# Fitting a helical minibinder to a UspA domain

A surface that mixes oily side chains, acidic groups and exposed backbone poses an awkward chemical problem. Covering the oily parts is favorable, but every polar group buried alongside them loses its water and needs a new partner. Our target, a UspA domain-containing protein from Mollusca, offers such a site, and the binder is a 66-residue minibinder with two helices. All structures and binding outcomes here are computed by a model, and none has been measured experimentally.

Target sequence: MARADASRVVALAIDESEHSDNAFHWYCDHIHKHGDYLLLIHIPESYDFTMASPAVVEQLLKELEERVDNLEKKYRDRLLNKRISGKFRTACGKPGEKIVSIAREEGATLIITGTRGLGKFRRTIMGSVSDYIVHHASVPVLVCRWKQKDDTKS

Starting binder: QGSAARERMYFRSFMEQLYEALIREIEEAEDEEEAEELMEMLEDFEENSEIMMRRLERRLKKEEEQ

Structure prediction before any mutation:
């Protein structure tokens, strides 16, 4: 199904984290509607190339592209397995700003983002990226929380 | 979006961010000596950026021809 024929365009922010895995599965299980077009958006981390040699910069760019390519392949396989139409978009810049702008450009009517875990020492109800999206998006935003199950004994 | 196009995008974006940061440092310099040092860094950055761009384009062009 081409995007132009979709009844709804849904933007999903992704990275390599388990939060993105959870958000994708939650979308598939609970949000997905027949005729959806899933816009997968990834904004890679910025690199500081100050004082880096040309060879180091070239290696870092290759490594970054390998990670982005792997992420794209992972989600392309997921879309195929779930029989969901969609595509992968990436850009550089501030993640919240880029996610909102790409979603608007592509005609998304819903943005889904996960909460970002920032390590053991940070408590996050909502990460800085999710916070930006909620405050600046002009469409509904779903923040998919990841519930920590490690505290539960079975 | 192809892999070569994405690498060019990463490079352009990161170089622009570094350039803007250097310009801001020069504008915020406390005295002429600091500003001159930062201007020398900007010149070095520009030379290195040209070298980096040529290396990147040479590799990407070769890969596109294969």
């Amino acid at each position: 199904m081409a995007r132009a024929d979709a009844s709804r365009v849904v933007a999903l922010a992704i990275d390599e984290s388990e939060h993105s895995d959870n958000a994708f599965h939650w979308y598939c299980d609970h949000i997905h509607k027949h005729g959806d077009y899933l816009l997968l958006i990834h904004i890679p981390e910025s690199y500081d190339f100050t004082m880096a040699s040309p060879a180091v910069v070239e290696q870092l760019l290759k490594e970054l592209e390998e990670r982005v390519d792997n992420l794209e392949k992972k989600y392309r396989d997921r879309l195929l397995n779930k029989r969901i139409s969609g595509k992968f978009r990436t850009a550089c810049g501030k993640p919240g700003e880029k996610i909102v702008s790409i979603a608007r450009e592509e005609g998304a009517t819903l943005i889904i983002t996960g909460t970002r875990g920032l390590g053991k020492f940070r408590r996050t109800i909502m990460g800085s990226v999710s916070d930006y999206i909620v405050h600046h998006a002009s469409v509904p935003v779903l923040v998919c929380r990841w519930k920590q199950k490690d505290d539960t004994k079975s | 979006q192809g892999s070569a196009a994405r690498e060019r995008m990463y490079f352009r974006s990161f170089m622009e961010q570094l350039y803007e940061a250097l310009i801001r440092e020069i504008e915020e310099a406390e005295d002429e000596e600091e500003a001159e040092e930062l201007m020398e860094m900007l010149e070095d950055f520009e030379e290195n950026s040209e070298i980096m761009m040529r290396r990147l384009e040479r590799r990407l062009k070769k890969e596109e021809e294969q």

Each mutant is made from the running best and compared with it. Edits always refer to binder residues.

## 1. R6H

Binder Arg6, in the first helix, forms salt bridges with target Glu65, Asp69 and Glu72 and lies against Val68 and Thr90. Histidine brings a large predicted loss, so the starting design stays. The model can no longer place the binder with confidence. Short and mostly neutral, histidine probably cannot serve this acidic cluster.

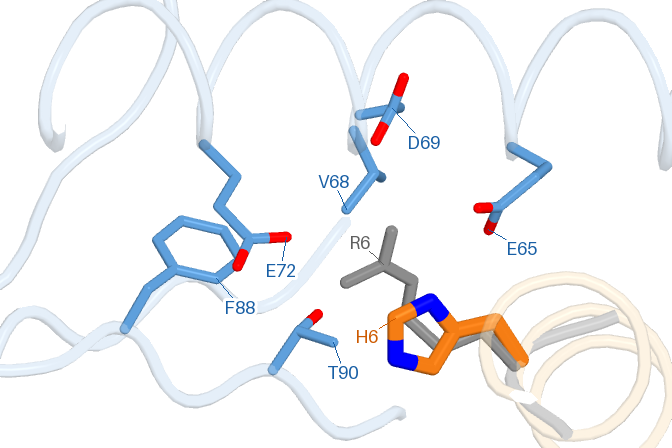
R6H near target Glu65, Asp69 and Glu72, with the old side chain gray, the new one orange and target residues blue. In every panel, a dashed line is a polar contact in that particular model; the description keeps to bonds found in a majority of the models.

## 2. M15A

Binder Met15, in the first helix, rests on target Phe49. With alanine, predicted binding is stronger, and this mutant becomes the running best. Ala15 still touches that ring, which binder Phe11 now reaches too, although Arg6 loses its bridge to target Asp69. Removing bulk may let the helix settle better against the target loop.

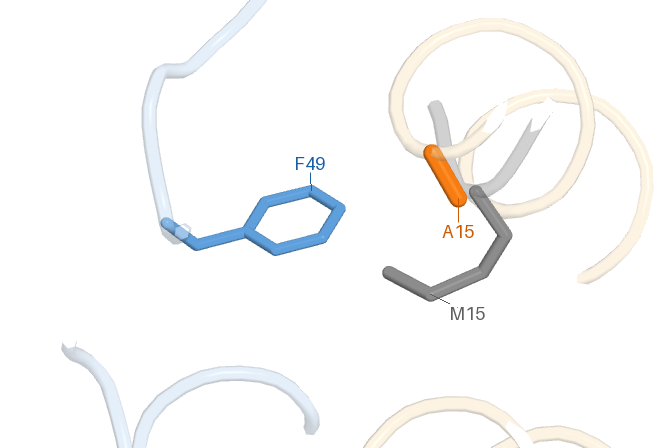
M15A beside target Phe49.

## 3. Y10M, S13M, M41Y and R55K

Binder Tyr10 contacts target Pro44, Leu64, Glu65 and Cys92, the last shared with binder Ser13. On the second helix, Met41 touches target Met51 and Arg55 pairs with target Glu58.

This mutant is far less likely to bind, by the model, and is dropped. No reliable complex emerges. Losing the ring at position 10 or crowding position 13 could be responsible, but the four edits cannot be separated.

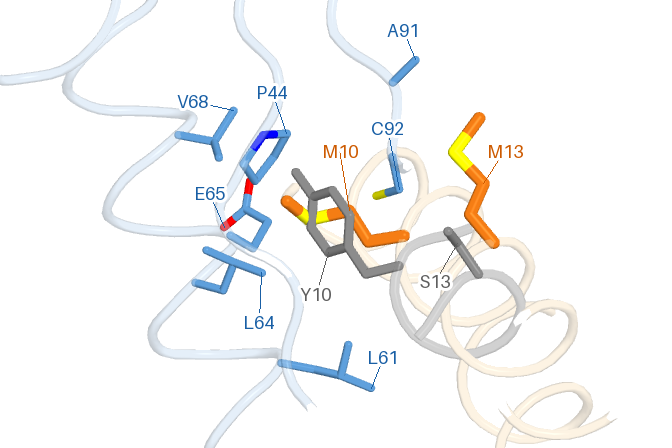
Y10M and S13M near target Pro44, Leu64, Glu65 and Cys92.

## 4. F14L, M41E, F45Y and L56V

Binder Phe14 sits among target Glu45, Ser46, Tyr47, Phe49, Leu64 and Cys92. From the second helix, Met41 meets target Met51, Phe45 covers target Phe49 and Thr50, and Leu56 grazes target Leu61.

Predicted binding is much weaker, and the edits are discarded. The binder's placement is uncertain. Shrinking two hydrophobic side chains while making two others more polar plausibly erodes the nonpolar face.

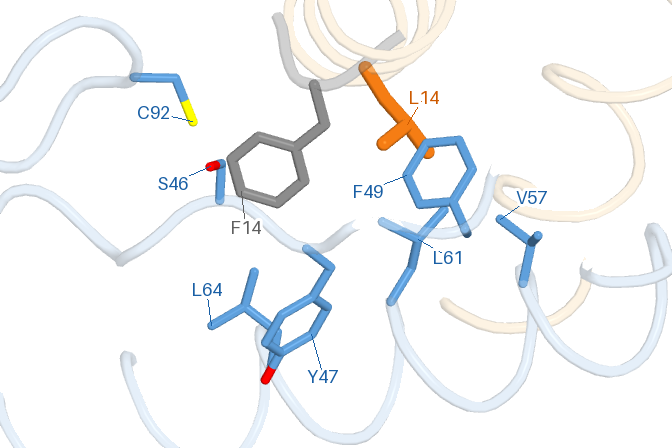
F14L laid onto the earlier design's pose, near target Tyr47, Phe49 and Leu64.

## 5. E7M and F14M

Binder Glu7 lies against Leu61, Lys62 and Glu65 of the target helix, while Phe14 faces the loop carrying target Tyr47 and Phe49. The pair gives a predicted gain and is carried forward.

Met7 keeps the same neighbors, and Met14 touches target Ser46, Tyr47, Phe49 and Cys92. Binder Tyr10 gains a hydrogen bond to target Thr90. Removing a negative charge beside target Glu65 may help, as may a flexible chain at position 14, but neither is tested alone.

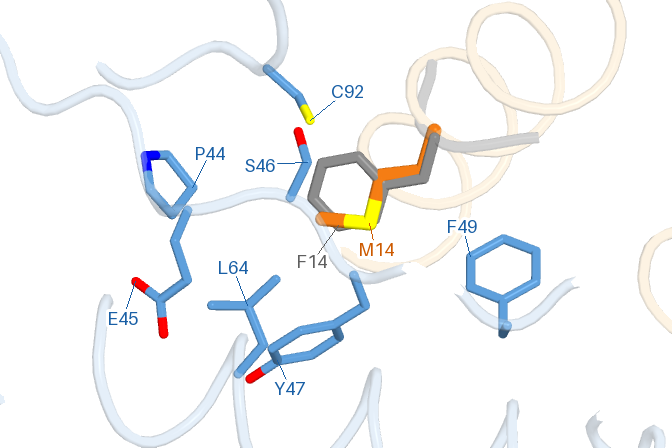
F14M among target Ser46, Tyr47, Phe49 and Cys92.

## 6. M14Y and N48I

Binder Met14 nestles between target Phe49 and Cys92, and Asn48, on the second helix, touches target Pro54. These edits are predicted to be very damaging and are not kept.

Tyr14 hydrogen bonds to the backbone of target Phe49 and Thr50 but leaves Ser46 and Cys92. Ile48 finds no lasting partner, and binder Arg6 and Met9 both lose target Thr90. The new hydrogen bonds may come at the expense of better packing.

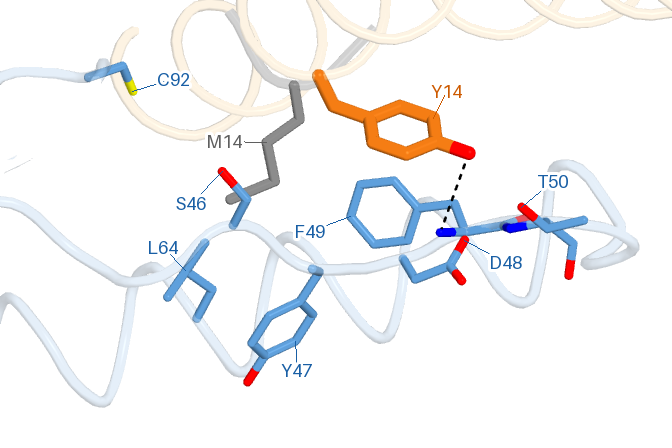
M14Y near target Tyr47, Asp48, Phe49 and Thr50.

## 7. M14L and R59H

Binder Met14 contacts the target loop around Tyr47, while Arg59, late in the second helix, forms a salt bridge with target Glu58. A large predicted loss follows, leaving the running best unchanged. The model finds no convincing arrangement. Both mutants carrying Leu14 have fared badly, so its branched shape may fit poorly, though each includes other edits.

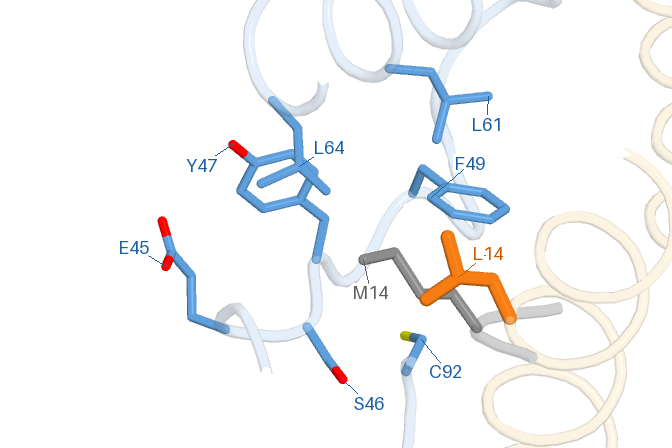
M14L laid onto the earlier design's pose, near target Ser46, Tyr47 and Phe49.

## 8. Y10F, L18N, M52T and R59L

Binder Tyr10 hydrogen bonds to target Thr90 from a largely nonpolar patch, and Leu18 leans on target Asp48 and Phe49. On the second helix, Met52 touches target Pro54, Val57 and Glu58, and Arg59 pairs with that glutamate. Predicted binding is stronger, and all four edits enter the running best.

Phe10 lies against target Pro44, Leu64, Glu65, Val68 and Cys92. Asn18 hydrogen bonds to the backbone of target Tyr47 and Phe49, and binder Gln17 now bonds to target Ser46. Thr52 retains only target Val57, while Leu59 just brushes target Glu58. Satisfying the loop's backbone is an attractive explanation, though the credit belongs to the set. In this setting, the tyrosine hydroxyl and the Arg59 bridge appear dispensable.

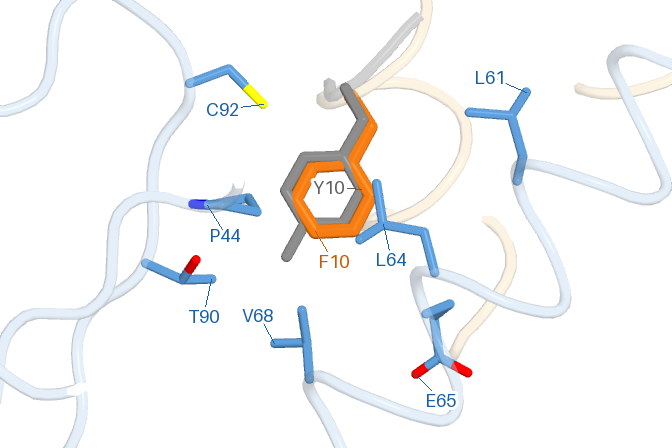
Y10F among target Pro44, Leu64, Val68, Thr90 and Cys92.

## 9. S3P

Binder Ser3, at the start of the first helix, touches target Glu65. Proline is predicted to be tolerated, with no gain, so serine stays. Pro3 makes the same contact. Proline probably costs little here because a helix's first turn does not need its backbone NH groups for helical hydrogen bonds.

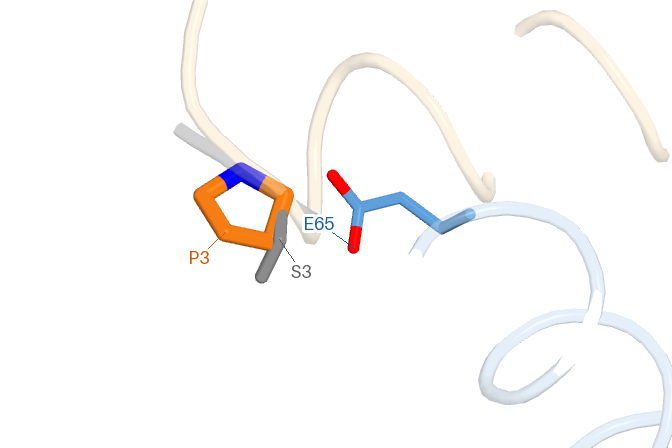
S3P beside target Glu65.

## 10. N18F

Binder Asn18 bonds to the backbone of target Tyr47 and Phe49 and touches Asp48 and Thr50. By the model, the mutant is less likely to bind, and asparagine is retained.

Phe18 reaches only target Thr50, and the bond from binder Gln17 to target Ser46 also disappears. A phenyl ring cannot replace an amide's hydrogen bonds, so this single edit suggests that polar pairing with the loop matters.

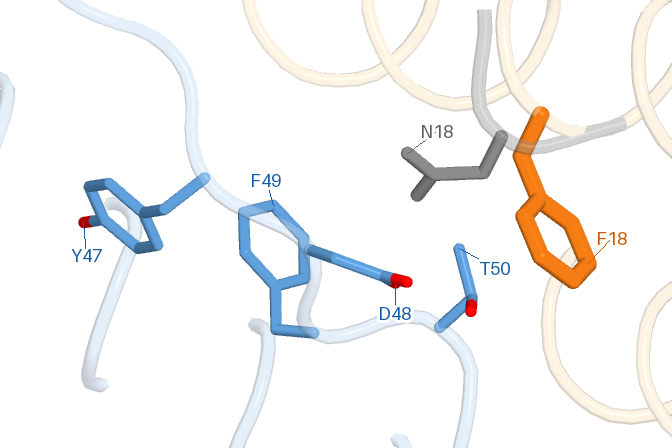
N18F near target Tyr47, Asp48, Phe49 and Thr50.

## 11. M14Q and R55E

Binder Met14 now contacts target Ser46, Tyr47, Phe49 and Leu64, and Arg55 bridges to target Glu58. Predicted binding falls steeply, and neither edit is adopted. With no trustworthy pose, we can only infer why: glutamine puts a polar amide among hydrophobic neighbors, and glutamate turns an attraction into a likely repulsion. Either might suffice.

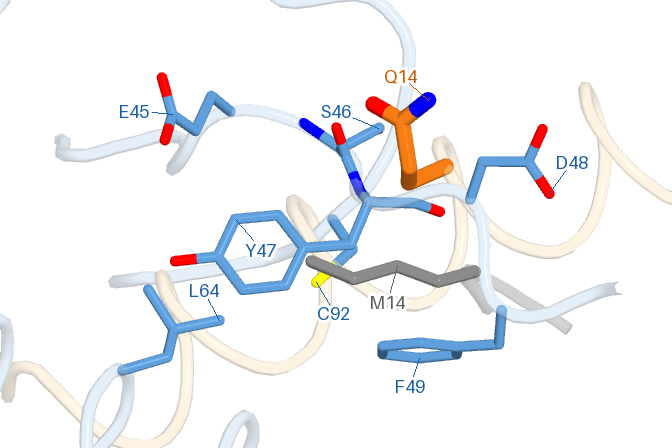
M14Q laid onto the earlier design's pose, near target Tyr47, Phe49 and Leu64.

## 12. R6Y, Q17H, N18K and R55Y

All four binder positions make polar contacts: Arg6 with target Glu65 and Glu72, Gln17 with target Ser46, Asn18 with the target loop's backbone, and Arg55 with target Glu58. The result is a large predicted loss, and the mutant is set aside.

Tyr6 merely rests on target Glu65, and His17 skims target Ser46 and Lys94. Lys18 trades the backbone bonds for a salt bridge to target Asp48, while Tyr55 touches target Pro54 and hydrogen bonds to Glu58. These new interactions apparently cannot repay those given up.

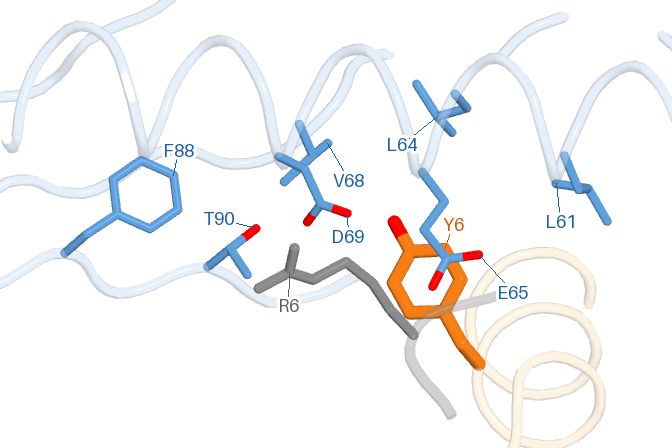
R6Y near target Glu65, Val68, Asp69 and Thr90.

## 13. M9F and E40Q

Binder Met9 lies on target Thr90 and Ala91, whereas Glu40, in the second helix, has no consistent target contact. Predicted binding is essentially unchanged, and the running best stands. Phe9 keeps only target Ala91, and Gln40 remains unengaged. Binder Arg6 also loses its bridge to target Glu65; the contacts do not explain why this costs so little.

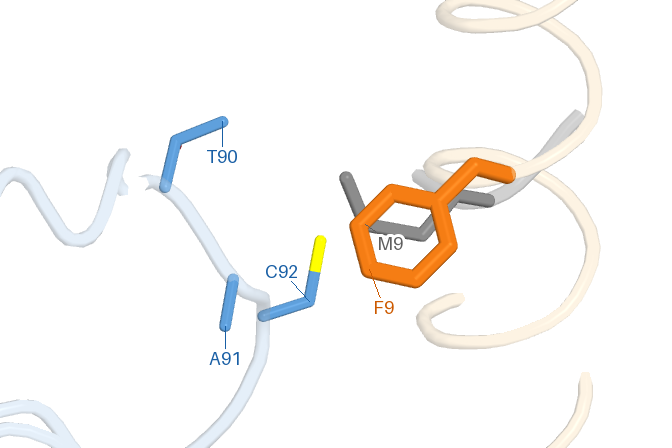
M9F beside target Thr90, Ala91 and Cys92.

## 14. S3P, M9W, Q17E and N18Q

Along the first helix, Ser3 touches target Glu65, Met9 meets target Thr90 and Ala91, Gln17 bonds to target Ser46, and Asn18 holds the target loop's backbone. The mutant is about as likely to bind, by the model, and is not carried forward.

Pro3 keeps its neighbor, Trp9 adds target Cys92, and Glu17 only grazes target Gly93. Gln18 preserves the backbone bonds to target Tyr47 and Phe49, suggesting that the amide matters more than the exact chain length.

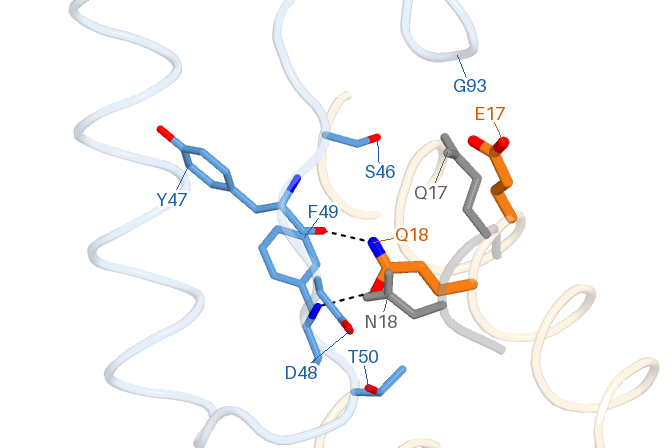
N18Q and Q17E near target Ser46, Tyr47, Phe49 and Gly93.

## 15. Q17L

Binder Gln17 hydrogen bonds to target Ser46. Leucine gives neither a predicted gain nor a loss, so glutamine remains. Leu17 gives up the bond and touches target Gly93 instead. Either that hydrogen bond is worth little or the new packing offsets it.

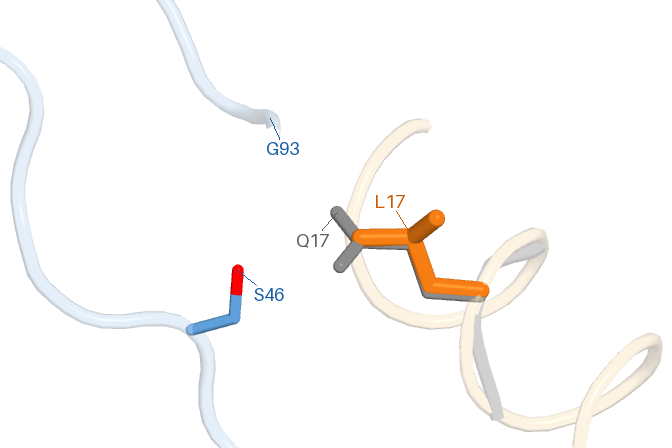
Q17L near target Ser46 and Gly93.

## 16. Q17E and R24K

Binder Gln17 again starts bonded to target Ser46, while Arg24, farther along the first helix, makes no sustained target contact. The edits are predicted to be neutral and are not retained. Glu17 keeps the hydrogen bond, which a carboxylate can accept, and Lys24 stays free of the target, so little seems to change.

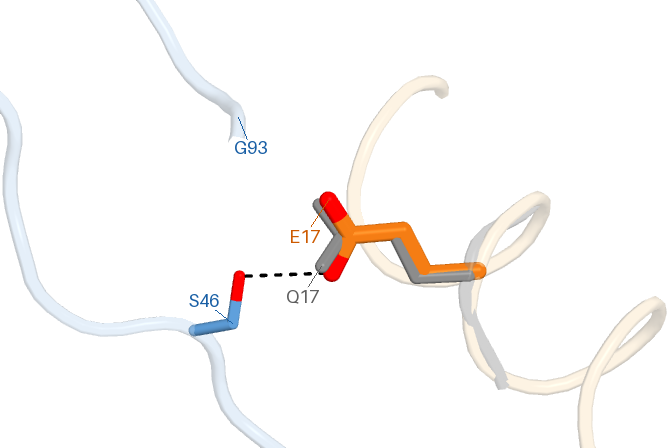
Q17E near target Ser46 and Gly93.

## What this target asks of a binder

The overall best is mutant 8, which carries E7M, Y10F, F14M, M15A, L18N, M52T and R59L. Its predicted binding is far stronger than the starting design's, and its interface is modelled with confidence.

Final binder: QGSAARMRMFFRSMAEQNYEALIREIEEAEDEEEAEELMEMLEDFEENSEITMRRLERLLKKEEEQ

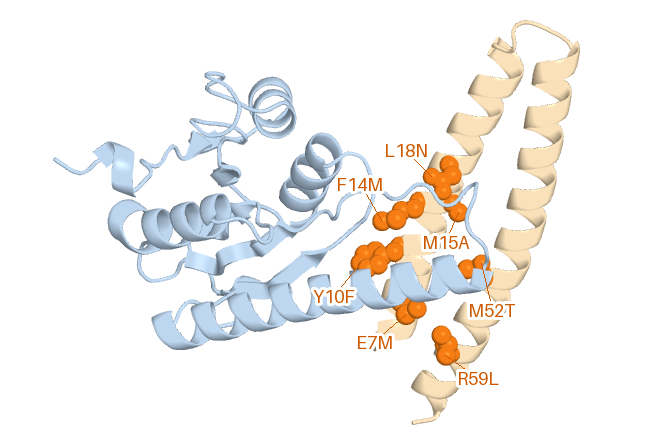
The final complex, with the target pale blue, the binder pale orange and side chains that differ from the start as orange spheres.

The predictions favor a hydrophobic center on the first helix. Binder Met7, Phe10, Phe11 and Met14 cover target Pro44, Phe49, Leu61, Leu64 and Cys92, with a small alanine beside them at position 15. On the second helix, Met41, Phe45, Ile51 and Leu56 extend this face. Methionine or phenylalanine suits position 14, whereas leucine, tyrosine and glutamine appear only in large predicted losses, always alongside other edits.

Around that center, the predictions favor matched polar partners: arginine at position 6 for target Glu65 and Glu72, and an amide at position 18 for the backbone of target Tyr47 and Phe49. Binder Arg55, facing target Glu58, also looks worth keeping, though it is never edited alone. Positions 3, 9 and 17 tolerate variety. The edits to avoid, by the model, are those that take the long positive side chain from position 6, put an oily one at position 18, or restore bulk at position 15.